Nanobody variants against the head-to-tail stopper

The target is the head-to-tail stopper: MYLDDIELPADEAPPTAYEEITPHDFALGDIVWHFGMRLRIVTEPRETNHPKNEYSPTIAARAVIENWDDVKDFVGNLADVDSEGRRTWTVQGNGLARYSREVKA

The starting binder is a nanobody, numbered sequentially along its chain: EVKLVESGGGLVQPGGSLRLSCAASGFTISTYVVGWYRQTPGKQRDLVADISIRGRTNYGDSVKGRFTISRDNTKNTVYLQMNSLKPEDTAVYYCAATNQRDVTDVYWGQGTQVTVSS

Backbone model:
């Protein structure tokens, strides 16, 4: 899913303490922010092949959208629903993608 | 036409310095995370340094303290200042950029050769 195809809020910093990471840093259970979505990673992040970034491979995982009510007007037609009824999003990107990971207090 | 143009490579003696430039044309670099990678024959491209849209930098372990990445959005350009160069820094250096709205796609420059030799 490519964010170019939808109207999104600004990619503002999250309201909590965070560190800027790449998808290569994703771990199961991480909370990451991207374009206003608060995303909890619920699958093991895995490398995928992409023709244009052979030397900077894409990492992908699925995440639950934790703040659905805040973002549903922007992403509602593009988000998935898993077998448990949760609203989900594919978090992904190459080594130059940036996400904001919440850090423990 | 969207492209990245590297410049500043060349031959330099050990201990010397070079400054690489990565100029974007056909698009505005300010919404792109930009990285420098390098490649020697027979190996994959390794990350040298990258810089986020918010200005946060990251470096490969072998270049920390010697190399500095910076961006100048008013000139649509990203720089790599390379100091205290060593023979092992010899490689083709590539600039790469990814728009944060399409984080699976990467634009690559054509590369510039850096050779550190006496």
């Amino acid at each position: 899913m490519y964010l170019d195809d939808i109207e999104l809020p600004a990619d503002e910093a999250p309201p909590t303490a965070y560190e800027e990471i790449t998808p290569h840093d994703f771990a199961l259970g991480d909370i990451v922010w991207h374009f206003g979505m608060r995303l909890r990673i619920v699958t093991e992040p895995r490398e995928t092949n992409h023709p244009k970034n052979e030397y900077s491979p894409t990492i992908a995982a699925r995440a639950v959208i934790e703040n659905w009510d805040d973002v549903k007007d922007f992403v509602g037609n593009l988000a998935d629903v898993d077998s448990e009824g949760r609203r989900t999003w594919t978090v992904q990107g190459n080594g130059l993608a940036r996400y904001s990971r919440e850090v423990k207090a | 036409e969207v492209k990245l143009v590297e410049s500043g490579g060349g031959l330099v003696q050990p201990g010397g310095s070079l400054r690489l430039s990565c100029a974007a044309s056909g698009f505005t670099i300010s919404t792109y995370v930009v990285g420098w990678y390098r490649q020697t024959p027979g190996k994959q491209r390794d990350l040298v340094a990258d810089i986020s849209i918010r200005g946060r930098t990251n470096y490969g372990d072998s270049v920390k303290g010697r190399f500095t990445i910076s961006r100048d959005n008013t000139k649509n350009t990203v720089y790599l200042q390379m100091n205290s160069l060593k023979p092992e820094d010899t490689a083709v250096y590539y600039c790469a950029a990814t728009n944060q709205r399409d984080v699976t796609d990467v634009y690559w420059g054509q590369g510039t050769q850096v050779t550190v030799s006496s």

All structures and outcomes here are a model's predictions, plausible but untested by experiment.

If you try V33F/T104V in the starting binder, what do you anticipate for binding?

Prediction: A decline. The mutations put an aromatic ring in CDR1 and remove a hydroxyl from CDR3. Neither design docks reliably in the model, so contacts cannot explain the difference. The starting design remains the parent, the best so far.

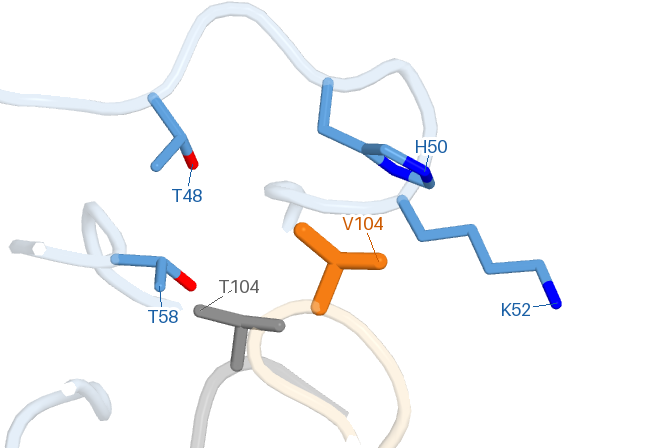
T104V near target Thr48, His50, Lys52 and Thr58, with the parent laid onto the candidate's pose, the old side chain gray, the new one orange and target residues blue. Here and below, any dashes link polar atoms that lie close in one sampled model; some don't hold up in repeat predictions, and the text doesn't count them.

With R56S/A97L/D102Y, would you call the result a stronger or weaker binder?

Prediction: Weaker. The binder gives up charges in CDR2 and CDR3 and gains bulk at position 97. Again there is no dependable structure to tell us which change matters, and we keep the parent.

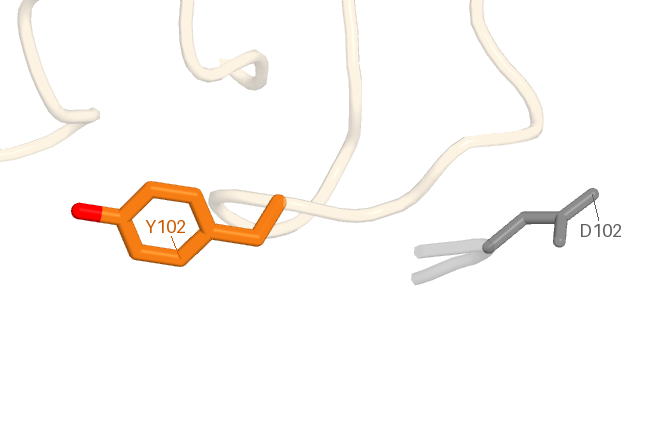
D102Y, with the parent laid onto the candidate's pose and no target residue close enough to draw.

Compared with the parent, does D105Y/V106I improve binding?

Prediction: Yes, greatly. The binder now settles into a defined position. Its Tyr105 rests against target Lys52 and makes a backbone hydrogen bond to target Asn94, while its Ile106 lies against target Asn53. Added packing surface may help seat CDR3, though we cannot credit either mutation alone. This candidate becomes the parent.

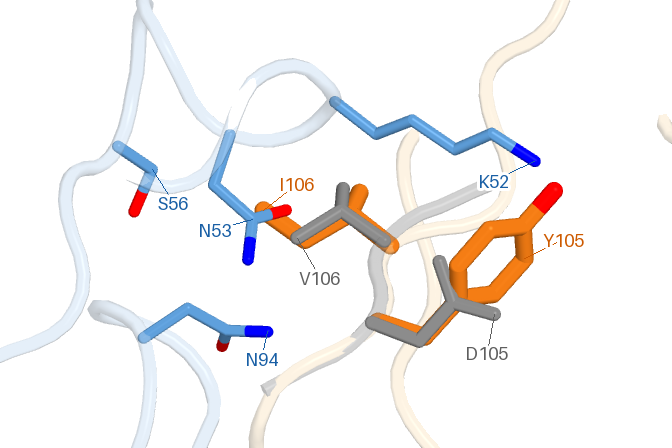
D105Y/V106I with target Lys52, Asn53, Ser56 and Asn94.

Can we order V33A/D50M without worrying about losing binding?

Prediction: No, binding likely drops sharply. In the parent, binder Val33 touches target Leu96 and Arg98, and binder Asp50 forms a salt bridge with that arginine. Alanine offers less surface and methionine has no charge, which may explain why the model can no longer place the binder. We keep neither.

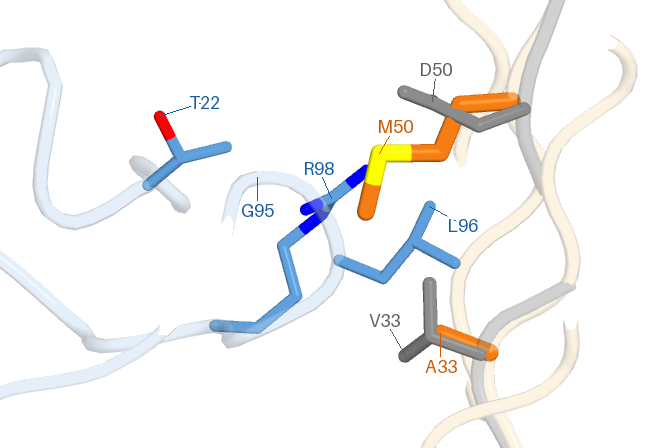
V33A/D50M laid onto the parent's pose, near target Thr22, Gly95, Leu96 and Arg98.

What would you expect R54G/I106V to do to binding?

Prediction: Reduce it. Binder Arg54 forms a salt bridge with target Glu20 and a hydrogen bond to the backbone of target Asp11. Glycine keeps no lasting contact, and binder Arg56 also leaves Glu20. At binder position 106, valine meets target Asn94 instead of Asn53. Losing arginine beside an acidic patch is a plausible cost, though valine may contribute. The parent stays.

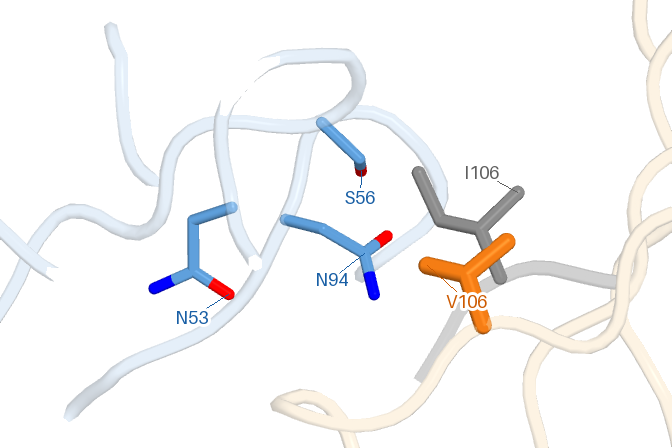
I106V with target Asn53, Ser56 and Asn94.

Does T98N/V103P make a stronger or weaker binder?

Prediction: Much weaker. Binder Thr98 hydrogen bonds to target Asn94 and touches target Leu96. Binder Val103 fits against target Gly93 and Ala97 while its backbone pairs with Asn94. Proline lacks a backbone NH and could disrupt that pairing, and asparagine changes the reach of the polar group at 98. The candidate has no reliable docking and is set aside.

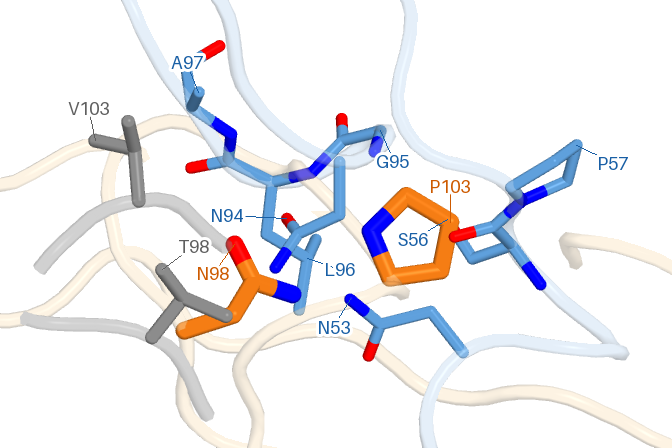
T98N/V103P laid onto the parent's pose, near target Asn94, Gly95, Leu96 and Ala97.

Can you tell me whether S52Q/R101Y binds better than the parent?

Prediction: No, binding declines steeply. Binder Ser52 hydrogen bonds to target Glu20, and binder Arg101 lies along target Leu8 and Phe35. Glutamine may be too long for serine's role, or tyrosine may fit poorly, but the candidate's placement is too uncertain to decide. We retain the parent.

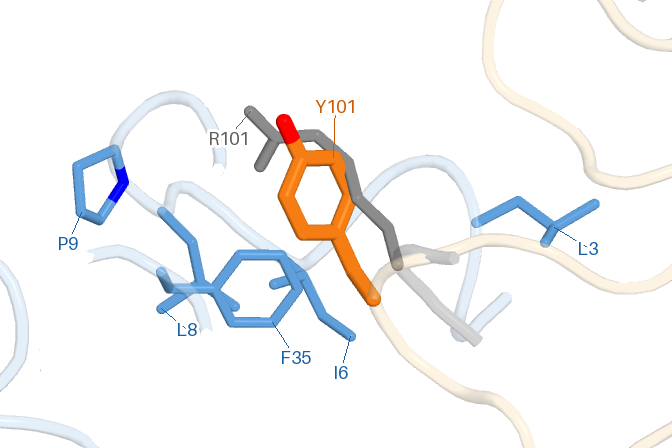
R101Y with target Leu3, Ile6, Leu8, Pro9 and Phe35.

Is T98I/T104P safe to order if we want to preserve binding?

Prediction: No, a large drop is likely. Isoleucine lacks the hydroxyl that binder Thr98 offers target Asn94. Binder Thr104 touches target Gln92 and makes a backbone hydrogen bond to target Asn53, an arrangement proline could distort. No convincing complex emerges, and both mutations are dropped.

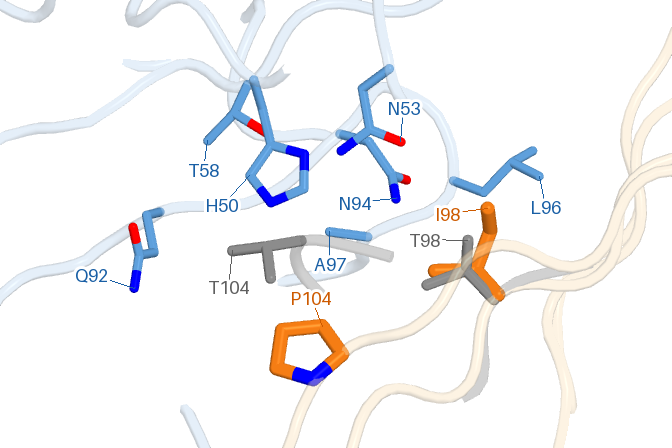
T98I/T104P laid onto the parent's pose, near target Asn53, Gln92, Asn94 and Leu96.

Suppose you try R101I/I106H: what outcome do you anticipate?

Prediction: A large decline. The parent's Arg101 contacts target Leu8 and Phe35, and its Ile106 contacts target Asn53, whereas the candidate finds no settled position. Isoleucine may lack the reach needed at 101, or histidine may be too polar at 106. The parent stands.

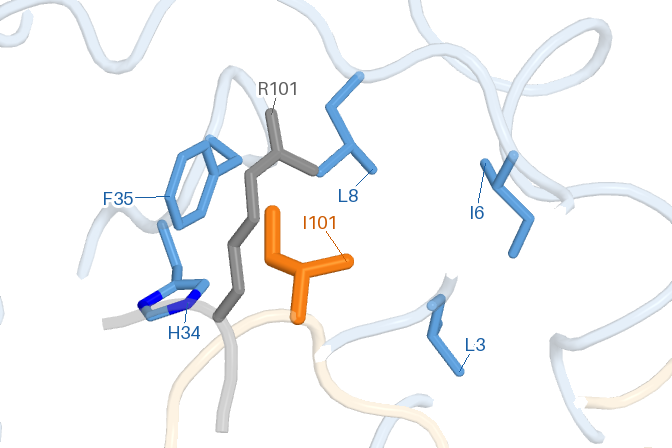
R101I with target Leu3, Ile6, Leu8, His34 and Phe35.

Would you call Q100E/V103H stronger or weaker?

Prediction: Far weaker. Binder Gln100 nestles against target Phe35 and Ala97, hydrogen bonds to the backbone of target Leu96 and Arg98, and bonds through its own backbone to target His34. Glutamate's charged side chain cannot donate hydrogen bonds, and histidine may crowd binder Val103's place beside target Gly93 and Ala97. Either could account for the uncertain docking, and neither is kept.

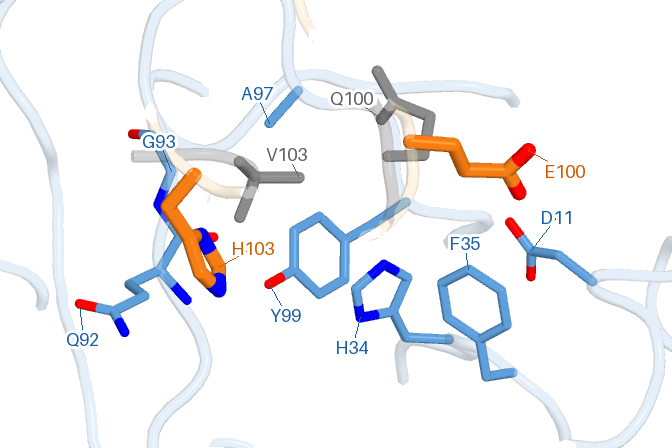
Q100E/V103H laid onto the parent's pose, near target Asp11, His34, Phe35, Gly93 and Ala97.

Does the R56E/A97L version improve on the parent's binding?

Prediction: No, binding falls a long way. Binder Arg56 rests against target Glu20, where a glutamate could be repelled. Binder Ala97 only grazes target Leu96, but may have little room to grow. The model cannot seat this candidate with confidence, so we stay with the parent.

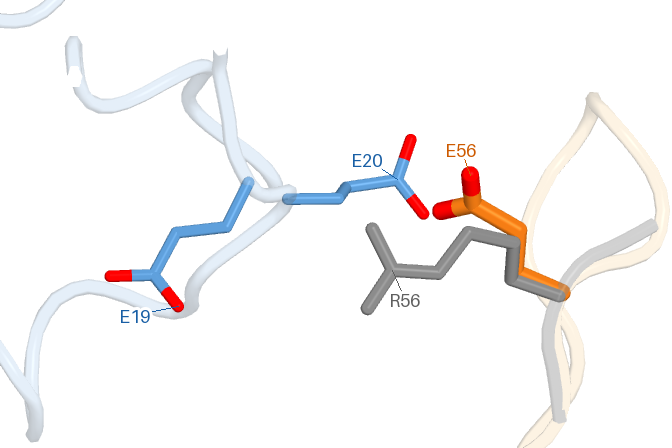
R56E laid onto the parent's pose, near target Glu19 and Glu20.

Can we order R56K/A97V without risking binding?

Prediction: No, binding likely drops heavily. Lysine preserves the positive charge that faces target Glu20, yet the defined complex disappears again. Suspicion therefore falls on enlarging binder Ala97 beside target Leu96, although that mutation is not tested alone. The parent is unchanged.

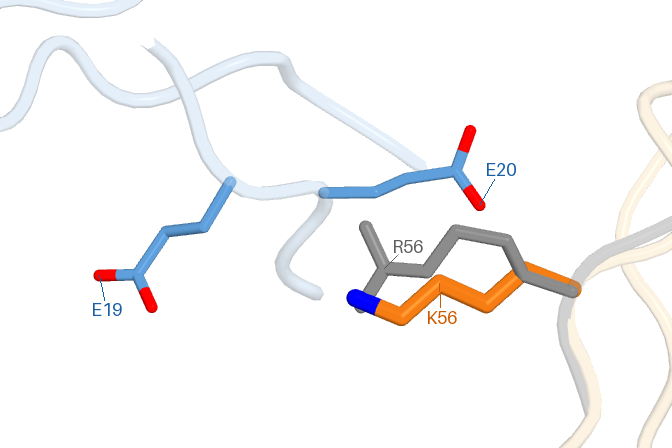
R56K laid onto the parent's pose, near target Glu19 and Glu20.

What do you anticipate from V103T/Y105D?

Prediction: An improvement. Binder Thr103, close to valine in shape, keeps the backbone bonds to target Asn94 and the contact with target Ala97, while its hydroxyl reaches the backbone of target Gln92. Binder Asp105 retains tyrosine's contacts and adds a salt bridge with target Lys52. Elsewhere, binder Thr104 gains a backbone hydrogen bond to target His50, and binder Arg101 leaves target Leu8.

The new polar pairings plausibly help, and the return to aspartate shows that tyrosine at 105 is dispensable here. This candidate becomes the parent.

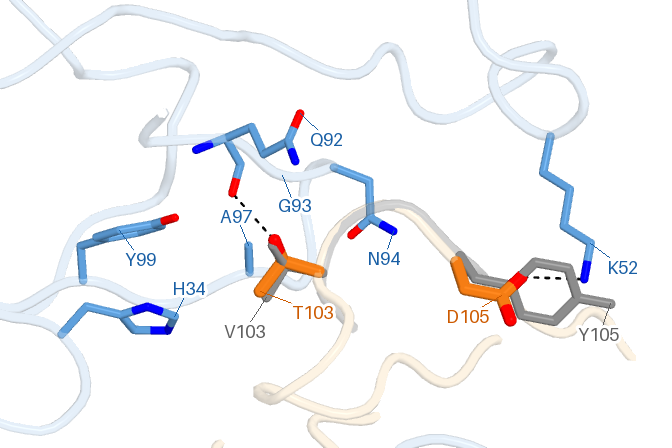
V103T/Y105D with target Lys52, Gln92, Gly93, Asn94 and Ala97.

If we make N58Q/R101W/D102Q, is the binder stronger or weaker?

Prediction: Stronger. Where binder Arg101 touches only target Phe35, Trp101 spreads across target Leu3, Leu8, Phe35, Met37, Phe74 and Trp89. Binder Gln102 meets Leu3 where aspartate has no steady partner, and binder position 58 just brushes target Arg98 either way. Binder Thr104 loses target His50, and binder Asp105 no longer lies against target Lys52. A broad ring covering a hydrophobic patch is an appealing explanation, but its share is not isolated. All three mutations carry forward.

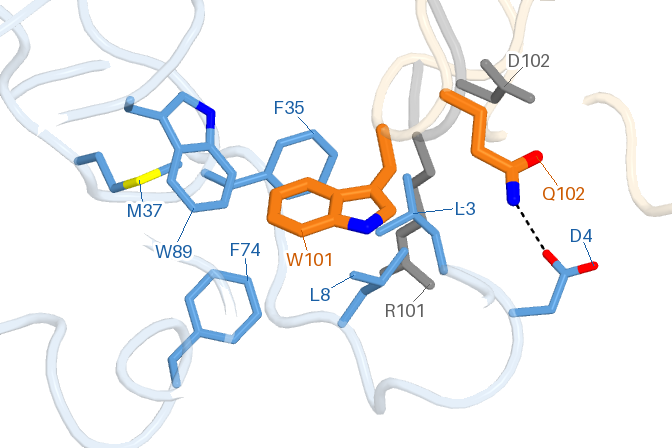
R101W/D102Q with target Leu3, Leu8, Phe35, Met37, Phe74 and Trp89.

Against this parent, does R56K/I106Y improve binding?

Prediction: No, binding is on a par. Binder Lys56 sits against target Glu20 as arginine does. Binder Ile106, which now touches target Leu96, gives way to a tyrosine that contacts target Ser56, Asn94 and Leu96 and hydrogen bonds to target Ser56 and the Gly95 backbone. The contacts do not explain why this brings no gain. The parent stays, though the tolerance of lysine here strengthens the case against A97V.

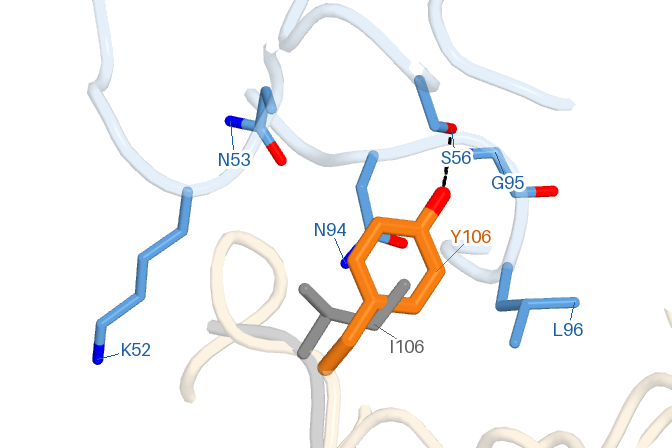
I106Y with target Ser56, Asn94, Gly95 and Leu96.

Could you order Q102Y/I106L without fear of losing binding?

Prediction: Yes, binding should improve. Binder Leu106 keeps isoleucine's contact with target Leu96 and adds target Asn94. Binder Tyr102 only skims target Leu3 and Ile6, where glutamine rests against Leu3. Binder Gln100 gains packing and a hydrogen bond with target Asp11 while releasing target Ala97 and the Leu96 backbone, and binder Arg54 loses its salt bridge to target Glu20. The benefit may come from this resettling, with neither mutation clearly responsible. Both are kept.

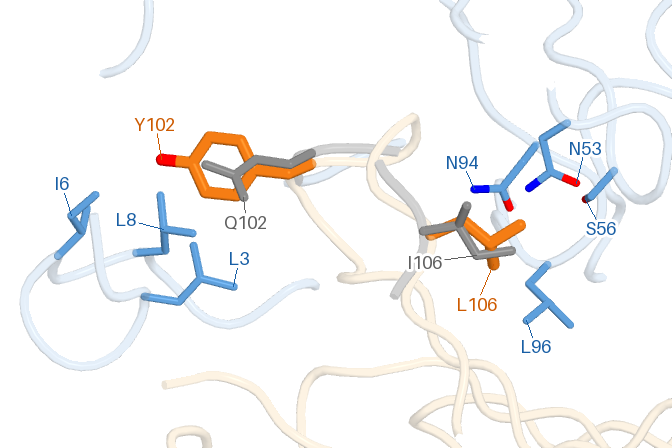
Q102Y/I106L with target Leu3, Ile6, Asn94 and Leu96.

The best design overall carries N58Q/R101W/D102Y/V103T/V106L, has a confidently modelled interface and is predicted to bind far better than the start: EVKLVESGGGLVQPGGSLRLSCAASGFTISTYVVGWYRQTPGKQRDLVADISIRGRTQYGDSVKGRFTISRDNTKNTVYLQMNSLKPEDTAVYYCAATNQWYTTDLYWGQGTQVTVSS

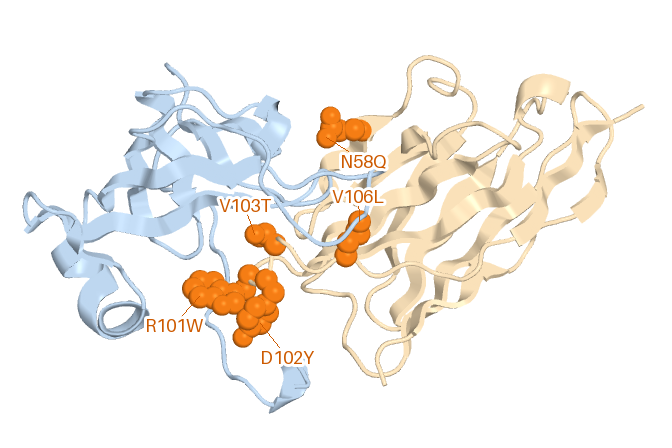
The whole complex, with the target pale blue, the binder pale orange and side chains that differ from the start as orange spheres.

So what does this target want from a binder? In CDR3, the predictions favor tryptophan at 101 against target Leu8, Phe35, Phe74 and Trp89, and glutamine at 100 bonding to target Asp11, His34 and the Arg98 backbone. They favor compact threonines at 98 and 103 to engage target Asn94, and leucine at 106 beside target Asn94 and Leu96.

In CDR2, they favor complementary charges and hydrogen bonds: binder Asp50 for target Arg98, binder Arg54 for target Asp11, and binder Ser52 with a basic residue at 56 for target Glu20. Binder Val33 and Tyr37 cover target Leu96, while binder Arg45 and Trp108 meet target Tyr55.

The predictions disfavor candidates that strip those CDR2 charges, enlarge binder Ala97, replace binder Val33 or Thr98, put an acid at 100, or place proline at 103 or 104. Because every candidate combines mutations, each preference for a single position remains an inference.